Nanobody substitutions at the surface of a Cro/CI family regulator

The target is a transcriptional regulator of the Cro/CI family, possibly a single domain of the full protein. The site is a patch of helices and adjoining loops that mixes charged and hydrophobic side chains. The binder is a nanobody of 123 residues. All structures and outcomes described here are computed, and none has been measured.

Target sequence: MSTPEKAFAKAVKLAGSKSALAKKLEITPWALSKWNPERIPDDRCLAIEDLTNGEVKAEELRPDINWIYVRAMKNSSSQVI

Starting nanobody: QVQLVESGGGLVQAGGSLRLSCAASGSISSLNRKGWYRQAPGKERELVAAIISDGSTKYADSVKGRFTISRDNAKNTVYLQMNSLKPEDTAVYYCNFRIWRPVGGSLVLNNYWGKGTPVTVSS

Folding the sequences together gives this model.
Amino acid sequence: MSTPEKAFAKAVKLAGSKSALAKKLEITPWALSKWNPERIPDDRCLAIEDLTNGEVKAEELRPDINWIYVRAMKNSSSQVI
Amino acid sequence: QVQLVESGGGLVQAGGSLRLSCAASGSISSLNRKGWYRQAPGKERELVAAIISDGSTKYADSVKGRFTISRDNAKNTVYLQMNSLKPEDTAVYYCNFRIWRPVGGSLVLNNYWGKGTPVTVSS
């Protein structure tokens, strides 16, 4: 099992089930079932990190992504009016 | 549009207690993480406590057993009860609301910070 796949499985276990994780993400279990656990988009990785209170890190879900850059970009674009 | 207002900081003697409050003006989605961070002079801002939508909490090791985060979702308010305060707890305390919103098939983070409330713990 790949490192991203293991990190996603940890997020499912922390939520209790895939259905529980889907509920926390405000999507249907069917939508979650379509995800590729090895290529979760960056926004979803960061949301999972928040939803697990940091127990699953975005860096673990997608170690191939430059998270220093992504987090800097997200902080800039999060300024509201 | 969300603004956060902290209150409850101040000067307290070691061993004392303070209760911080942070109220949000505006609409808050249910997909969020709320927390308290602190920054002492010359140091980086650090997480103190966080609470997520299902009520689960996380604490920095240095405050476990002494600080308690709680919330009132009806009032869009988060609290930090700080007991057994120590001089090393001296910092500016900031509340933080991380709110995720669906936009065009993606999730967008709206990351809000309060202005900060100073806490000074004298020995």

Residues are numbered sequentially along each chain, not by an antibody scheme. Substitutions are always in the binder, and each step is made on, and compared with, the best design so far.

The first step changes S to Y at position 106 and Y to V at position 112, both in CDR3. The serine grazes target D43 and R44, and the tyrosine has no steady contact. The pair is predicted to weaken binding greatly and is dropped. No reliable pose emerges, and such faint original contacts do not explain why.

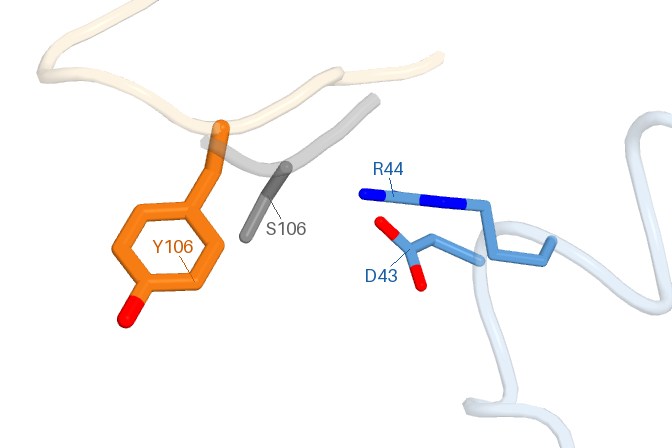
S to Y at position 106 beside target D43 and R44, with the old side chain gray, the new one orange and target residues blue. Each close-up shows one of several predicted models, with close polar atoms joined by dashes; the text goes by what most predictions agree on, which may be fewer bonds.

Next come R to Q at position 33 in CDR1 and I to V at position 52 in CDR2. The arginine lies against target D50 and hydrogen bonds to N53, which the isoleucine also touches. This variant is predicted to weaken binding and is set aside. Both new residues still reach target N53, but the shorter, neutral glutamine loses D50, suggesting that this acid favors a long, positive neighbor.

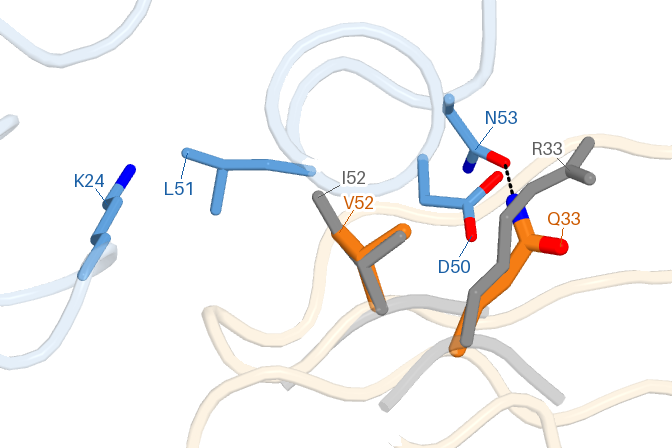
R to Q at position 33 and I to V at position 52, with target D50 and N53.

The third step makes two CDR1 substitutions, L to I at position 31 and N to S at position 32. The leucine rests on target L25, E26 and L51 and makes a backbone hydrogen bond to E26, while the asparagine has no stable partner. The change is predicted to weaken binding sharply and is not kept. The model cannot place the variant with confidence. Isoleucine branches nearer the backbone and may fit the target's leucines poorly, though the serine could also disturb the loop.

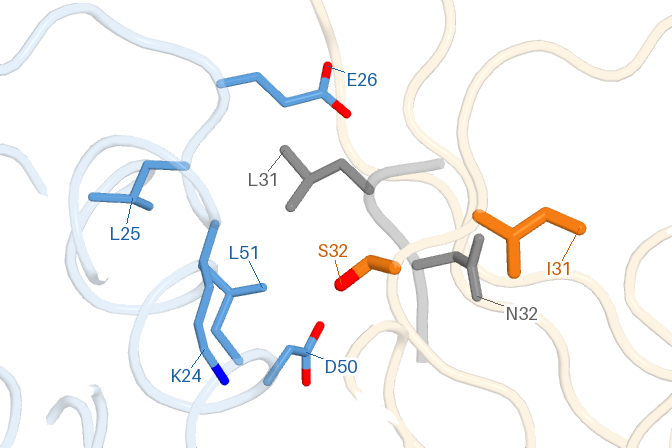
L to I at position 31 and N to S at position 32, near target L25, E26 and L51.

In CDR2, the fourth step changes I to H at position 51 and K to Y at position 58. The isoleucine brushes target N53, and the lysine lies against it and hydrogen bonds to its backbone. These substitutions are predicted to weaken binding and are discarded. The tyrosine still touches target N53 but bonds to the backbone of target L51 instead. The histidine makes no steady contact and binder I52 loses N53, so the loop may have shifted.

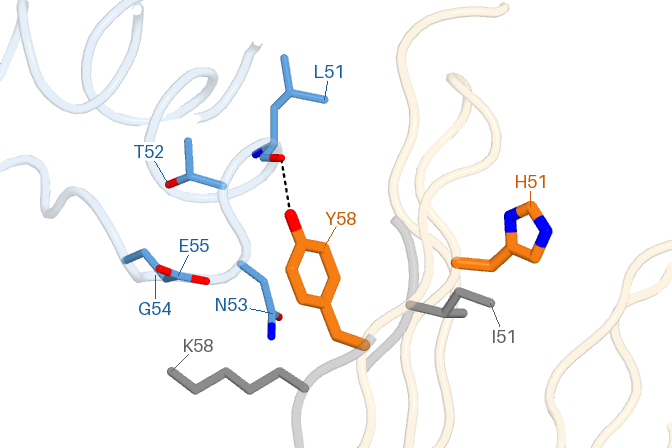
I to H at position 51 and K to Y at position 58, with target L51 and N53.

The fifth step pairs S to D at position 53 in CDR2 with L to P at position 107 in CDR3. The serine has no regular contact, whereas the leucine touches target D43 and hydrogen bonds to it through the backbone. The pair is predicted to weaken binding severely, so it goes no further. The pose is uncertain, but proline lacks an amide hydrogen and may be unable to preserve that bond.

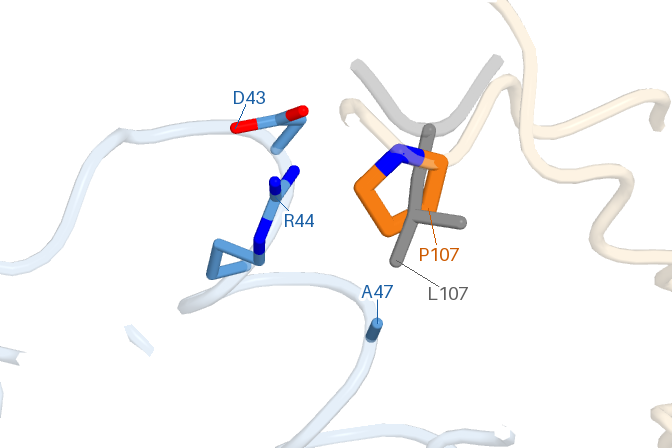
L to P at position 107, near target D43, R44 and A47.

The sixth step changes I to V at position 51 and, in CDR3, L to T at position 109. The isoleucine only skims target N53, as the leucine does D50 and S78. Together they are predicted to weaken binding greatly and are rejected. No dependable pose results. The contacts offer little explanation, although either residue might support the nanobody's own structure.

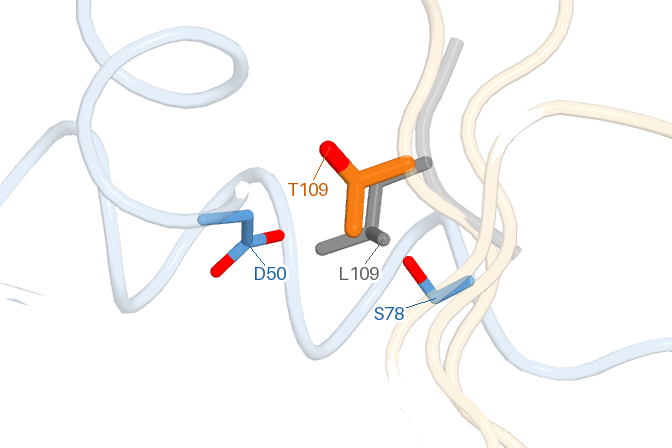
L to T at position 109, with target D50 and S78.

CDR2 then receives A to Q at position 50 and T to Y at position 57, where both original residues lightly touch target N53. The step is predicted to weaken binding substantially and is abandoned. The variant has no convincing placement, possibly because two larger side chains crowd the approach to that asparagine.

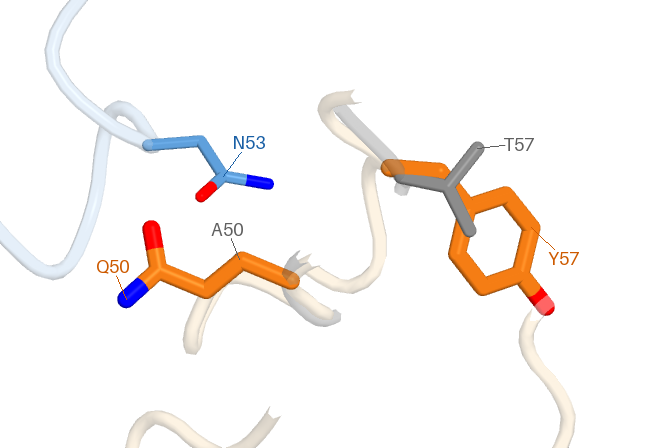
A to Q at position 50 and T to Y at position 57, around target N53.

The eighth step combines S to E at position 30 in CDR1 with S to Y at position 53. Binder S30 hydrogen bonds to target E26, and S53 has no steady partner. The combination is predicted to weaken binding and is not retained. The tyrosine gains contact with target K24 and L51, but the glutamate scarcely reaches E26. Binder L31 also loses its bond to E26, and binder D54 its salt bridge to K24. Repulsion between the glutamates is a plausible cause, as is displacement by the tyrosine.

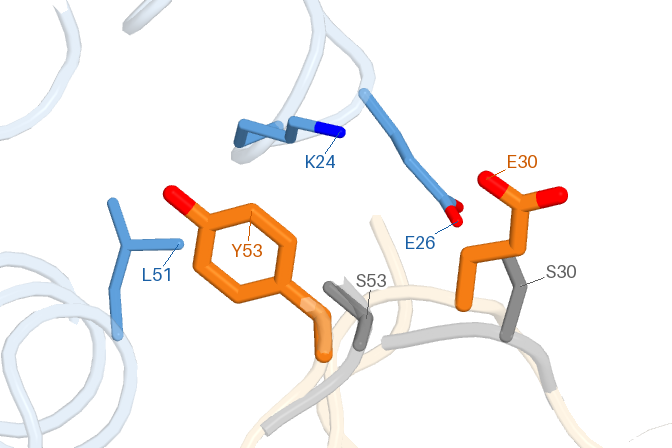
S to E at position 30 and S to Y at position 53, with target K24, E26 and L51.

The ninth step changes I to T at position 52, which touches target N53, and L to F at position 107, which touches and bonds to target D43. The pair is predicted to strengthen binding and becomes the best design so far. The phenylalanine keeps the backbone bond and spreads across target L25, W35, D43, R44 and A47. The threonine stays on N53, while binder S56 gains a backbone bond to N53 and binder P102 reaches E26. The ring probably fills a partly hydrophobic hollow, although its contribution cannot be separated from the threonine's.

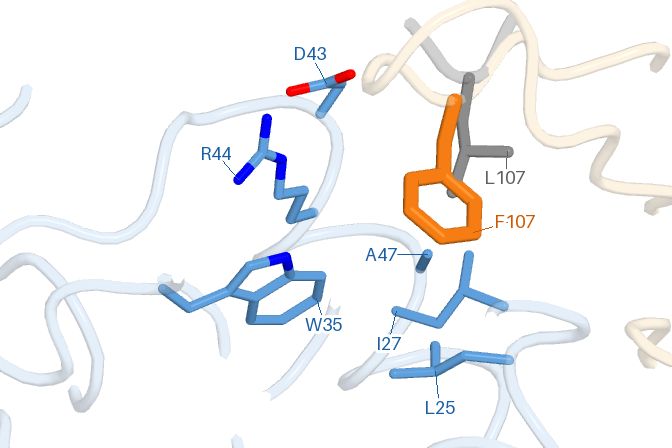
L to F at position 107, among target L25, W35, D43, R44 and A47.

On this background, the tenth step makes D to E at position 54 in CDR2 and W to Y at position 100 in CDR3. The aspartate forms a salt bridge with target K24, and the tryptophan covers target L46, A47 and D50, hydrogen bonding to D50. The variant is predicted to weaken binding and is left behind. Both replacements preserve these contacts, and hydrogen bonds appear to target L46, N53 and N75. However, binder S56 and P102 lose their recent gains, and F107 no longer rests on D43. The interface may be settling into a poorer fit despite the extra bonds.

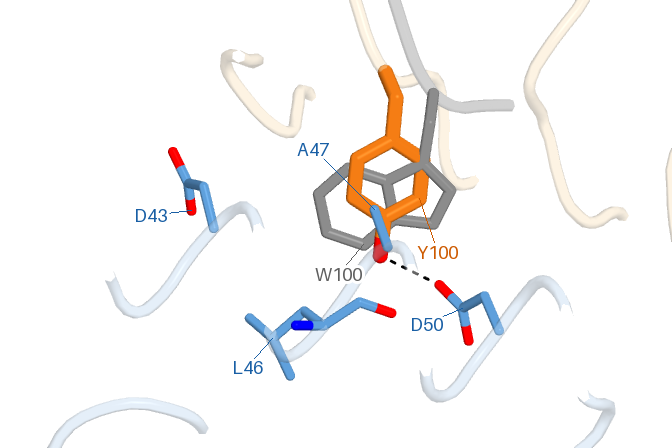
W to Y at position 100, with target L46, A47 and D50.

The eleventh step changes R to V at position 33, which contacts target D50 and N53, and F to R at position 107, which occupies the hollow by target W35. This is predicted to weaken binding drastically and is dropped. No trustworthy pose remains. Valine cannot supply the arginine's polar interactions, and a positive charge beside target R44 and L25 probably replaces the ring poorly.

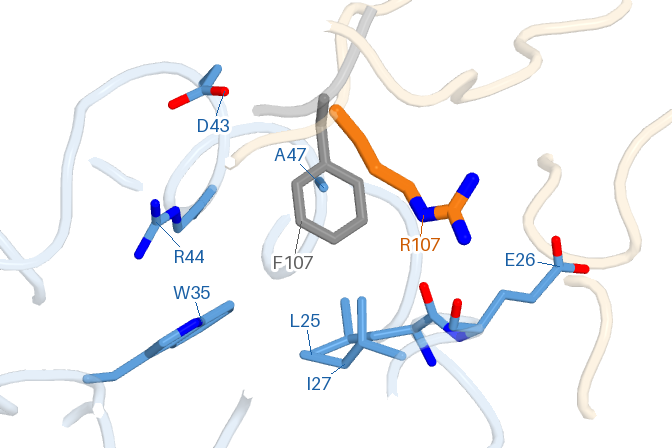
F to R at position 107, near target L25, W35, D43 and R44.

The twelfth step joins I to H at position 51, a marginal neighbor of target N53, with R to Y at position 98, where the CDR3 arginine forms a salt bridge with target D50. The two are predicted to weaken binding greatly and are discarded. The complex cannot be modelled confidently. The same histidine was less costly alongside a different substitution, which suggests, without proving, that losing the bridge matters.

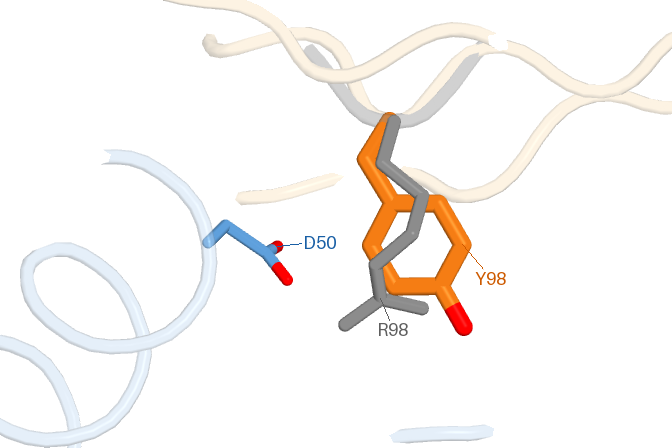
R to Y at position 98, beside target D50.

The thirteenth step makes L to D at position 31, which sits on target L25 and L51 and bonds to E26, and T to Y at position 52, which touches target N53. It is predicted to weaken binding sharply and is not adopted. The pose is unresolved, but aspartate would likely bring a charge against two leucines and near another acid, while tyrosine may be too bulky.

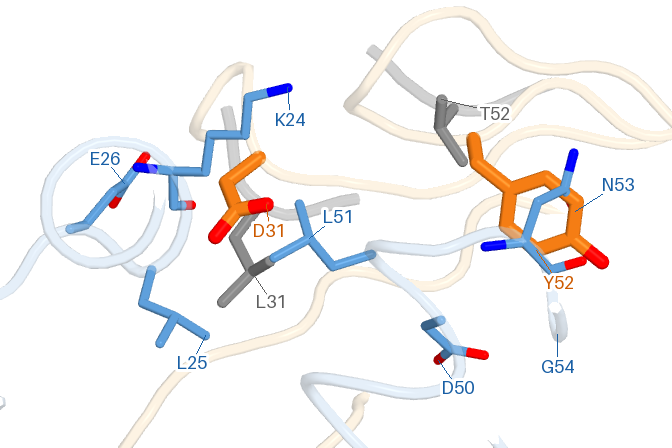
L to D at position 31 and T to Y at position 52, with target L25, E26, L51 and N53.

Within CDR3, the fourteenth step changes W to R at position 100 and N to A at position 111. The tryptophan lies across target L46, A47 and D50, and the asparagine grazes target S78 and Q79. These substitutions are predicted to weaken binding severely and are set aside. No pose is credible. Although arginine could pair with D50, it probably cannot replace the broad ring against the helix.

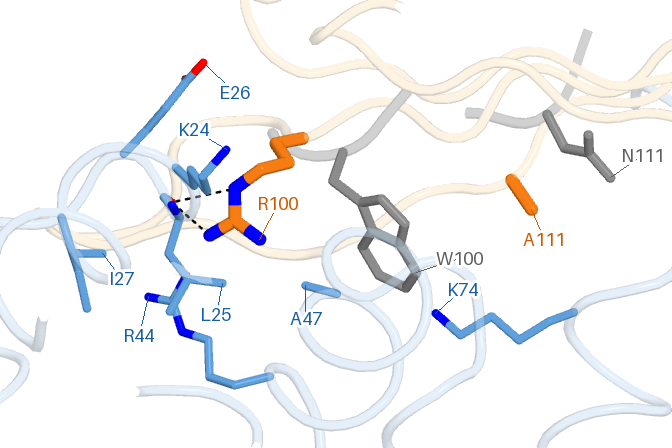
W to R at position 100 and N to A at position 111, with target residues including E26, R44 and A47.

The fifteenth step changes A to P at position 50, just touching target N53, and G to E at position 105, whose CDR3 backbone hydrogen bonds to target R44. The pair is predicted to strengthen binding and is carried forward. The proline packs against N53, and the glutamate keeps the backbone bond without forming a salt bridge. New bridges instead join binder R33 to target D50 and binder K58 to target E55. The compact proline may seat the neighboring residues better, and the glutamate may suit R44's charge, but neither is tested alone.

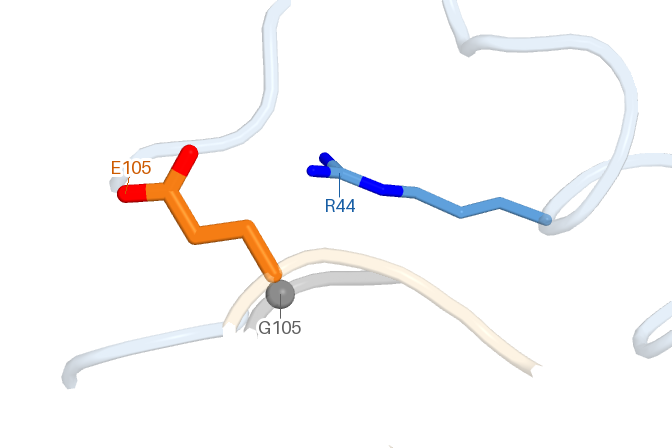
G to E at position 105, beside target R44.

The sixteenth step makes P to L at position 102, which rests on target E26, and Y to K at position 112, which by now lies against target Q79 and I81. This change is predicted to strengthen binding and is kept. The leucine only brushes target E26 and I27, and the lysine has no steady contact, so the contacts do not account for the gain.

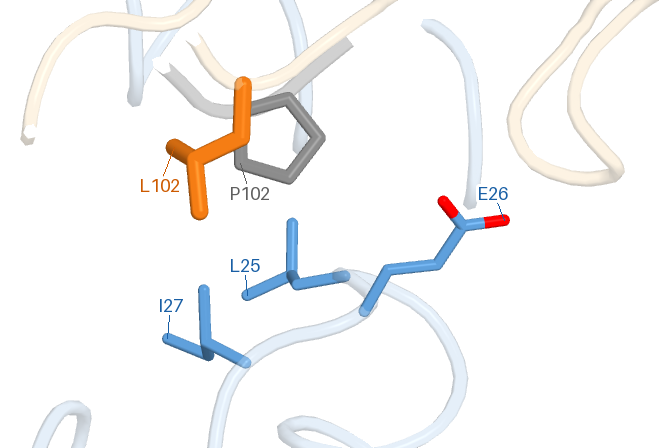
P to L at position 102, near target L25, E26 and I27.

This variant is the best overall, with a confidently modelled interface and much stronger predicted binding than the start. It carries the substitutions to P50, T52, L102, E105, F107 and K112.

Final nanobody: QVQLVESGGGLVQAGGSLRLSCAASGSISSLNRKGWYRQAPGKERELVAPITSDGSTKYADSVKGRFTISRDNAKNTVYLQMNSLKPEDTAVYYCNFRIWRLVGESFVLNNKWGKGTPVTVSS

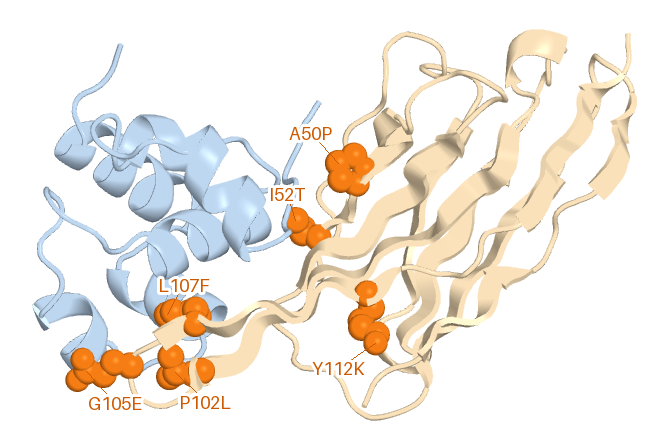
The final complex, with the target pale blue, the binder pale orange and side chains that differ from the start as orange spheres.

The predictions favor a binder that combines hydrophobic packing with matched charges, though paired substitutions leave individual contributions uncertain. Binder F107 supplies a ring for the hollow by target L25, W35 and A47, binder W100 covers target L46 through D50, and binder L31 meets target L25 and L51. Positive side chains at binder positions 33 and 98 pair with target D50, while binder D54 meets target K24 and binder K58 meets target E55. Small residues at binder positions 50, 52 and 56 surround target N53. Binder S30 hydrogen bonds to target E26, and the backbone at positions 31, 105 and 107 bonds to target E26, R44 and D43 respectively.

The predictions disfavor charges at binder positions 31, 100 and 107, proline at 107, an acid at 30, bulky residues crowding target N53, and the loss of either arginine beside target D50. Every variant that replaces binder I51 also fares worse, so a residue with little target contact is not necessarily free to change.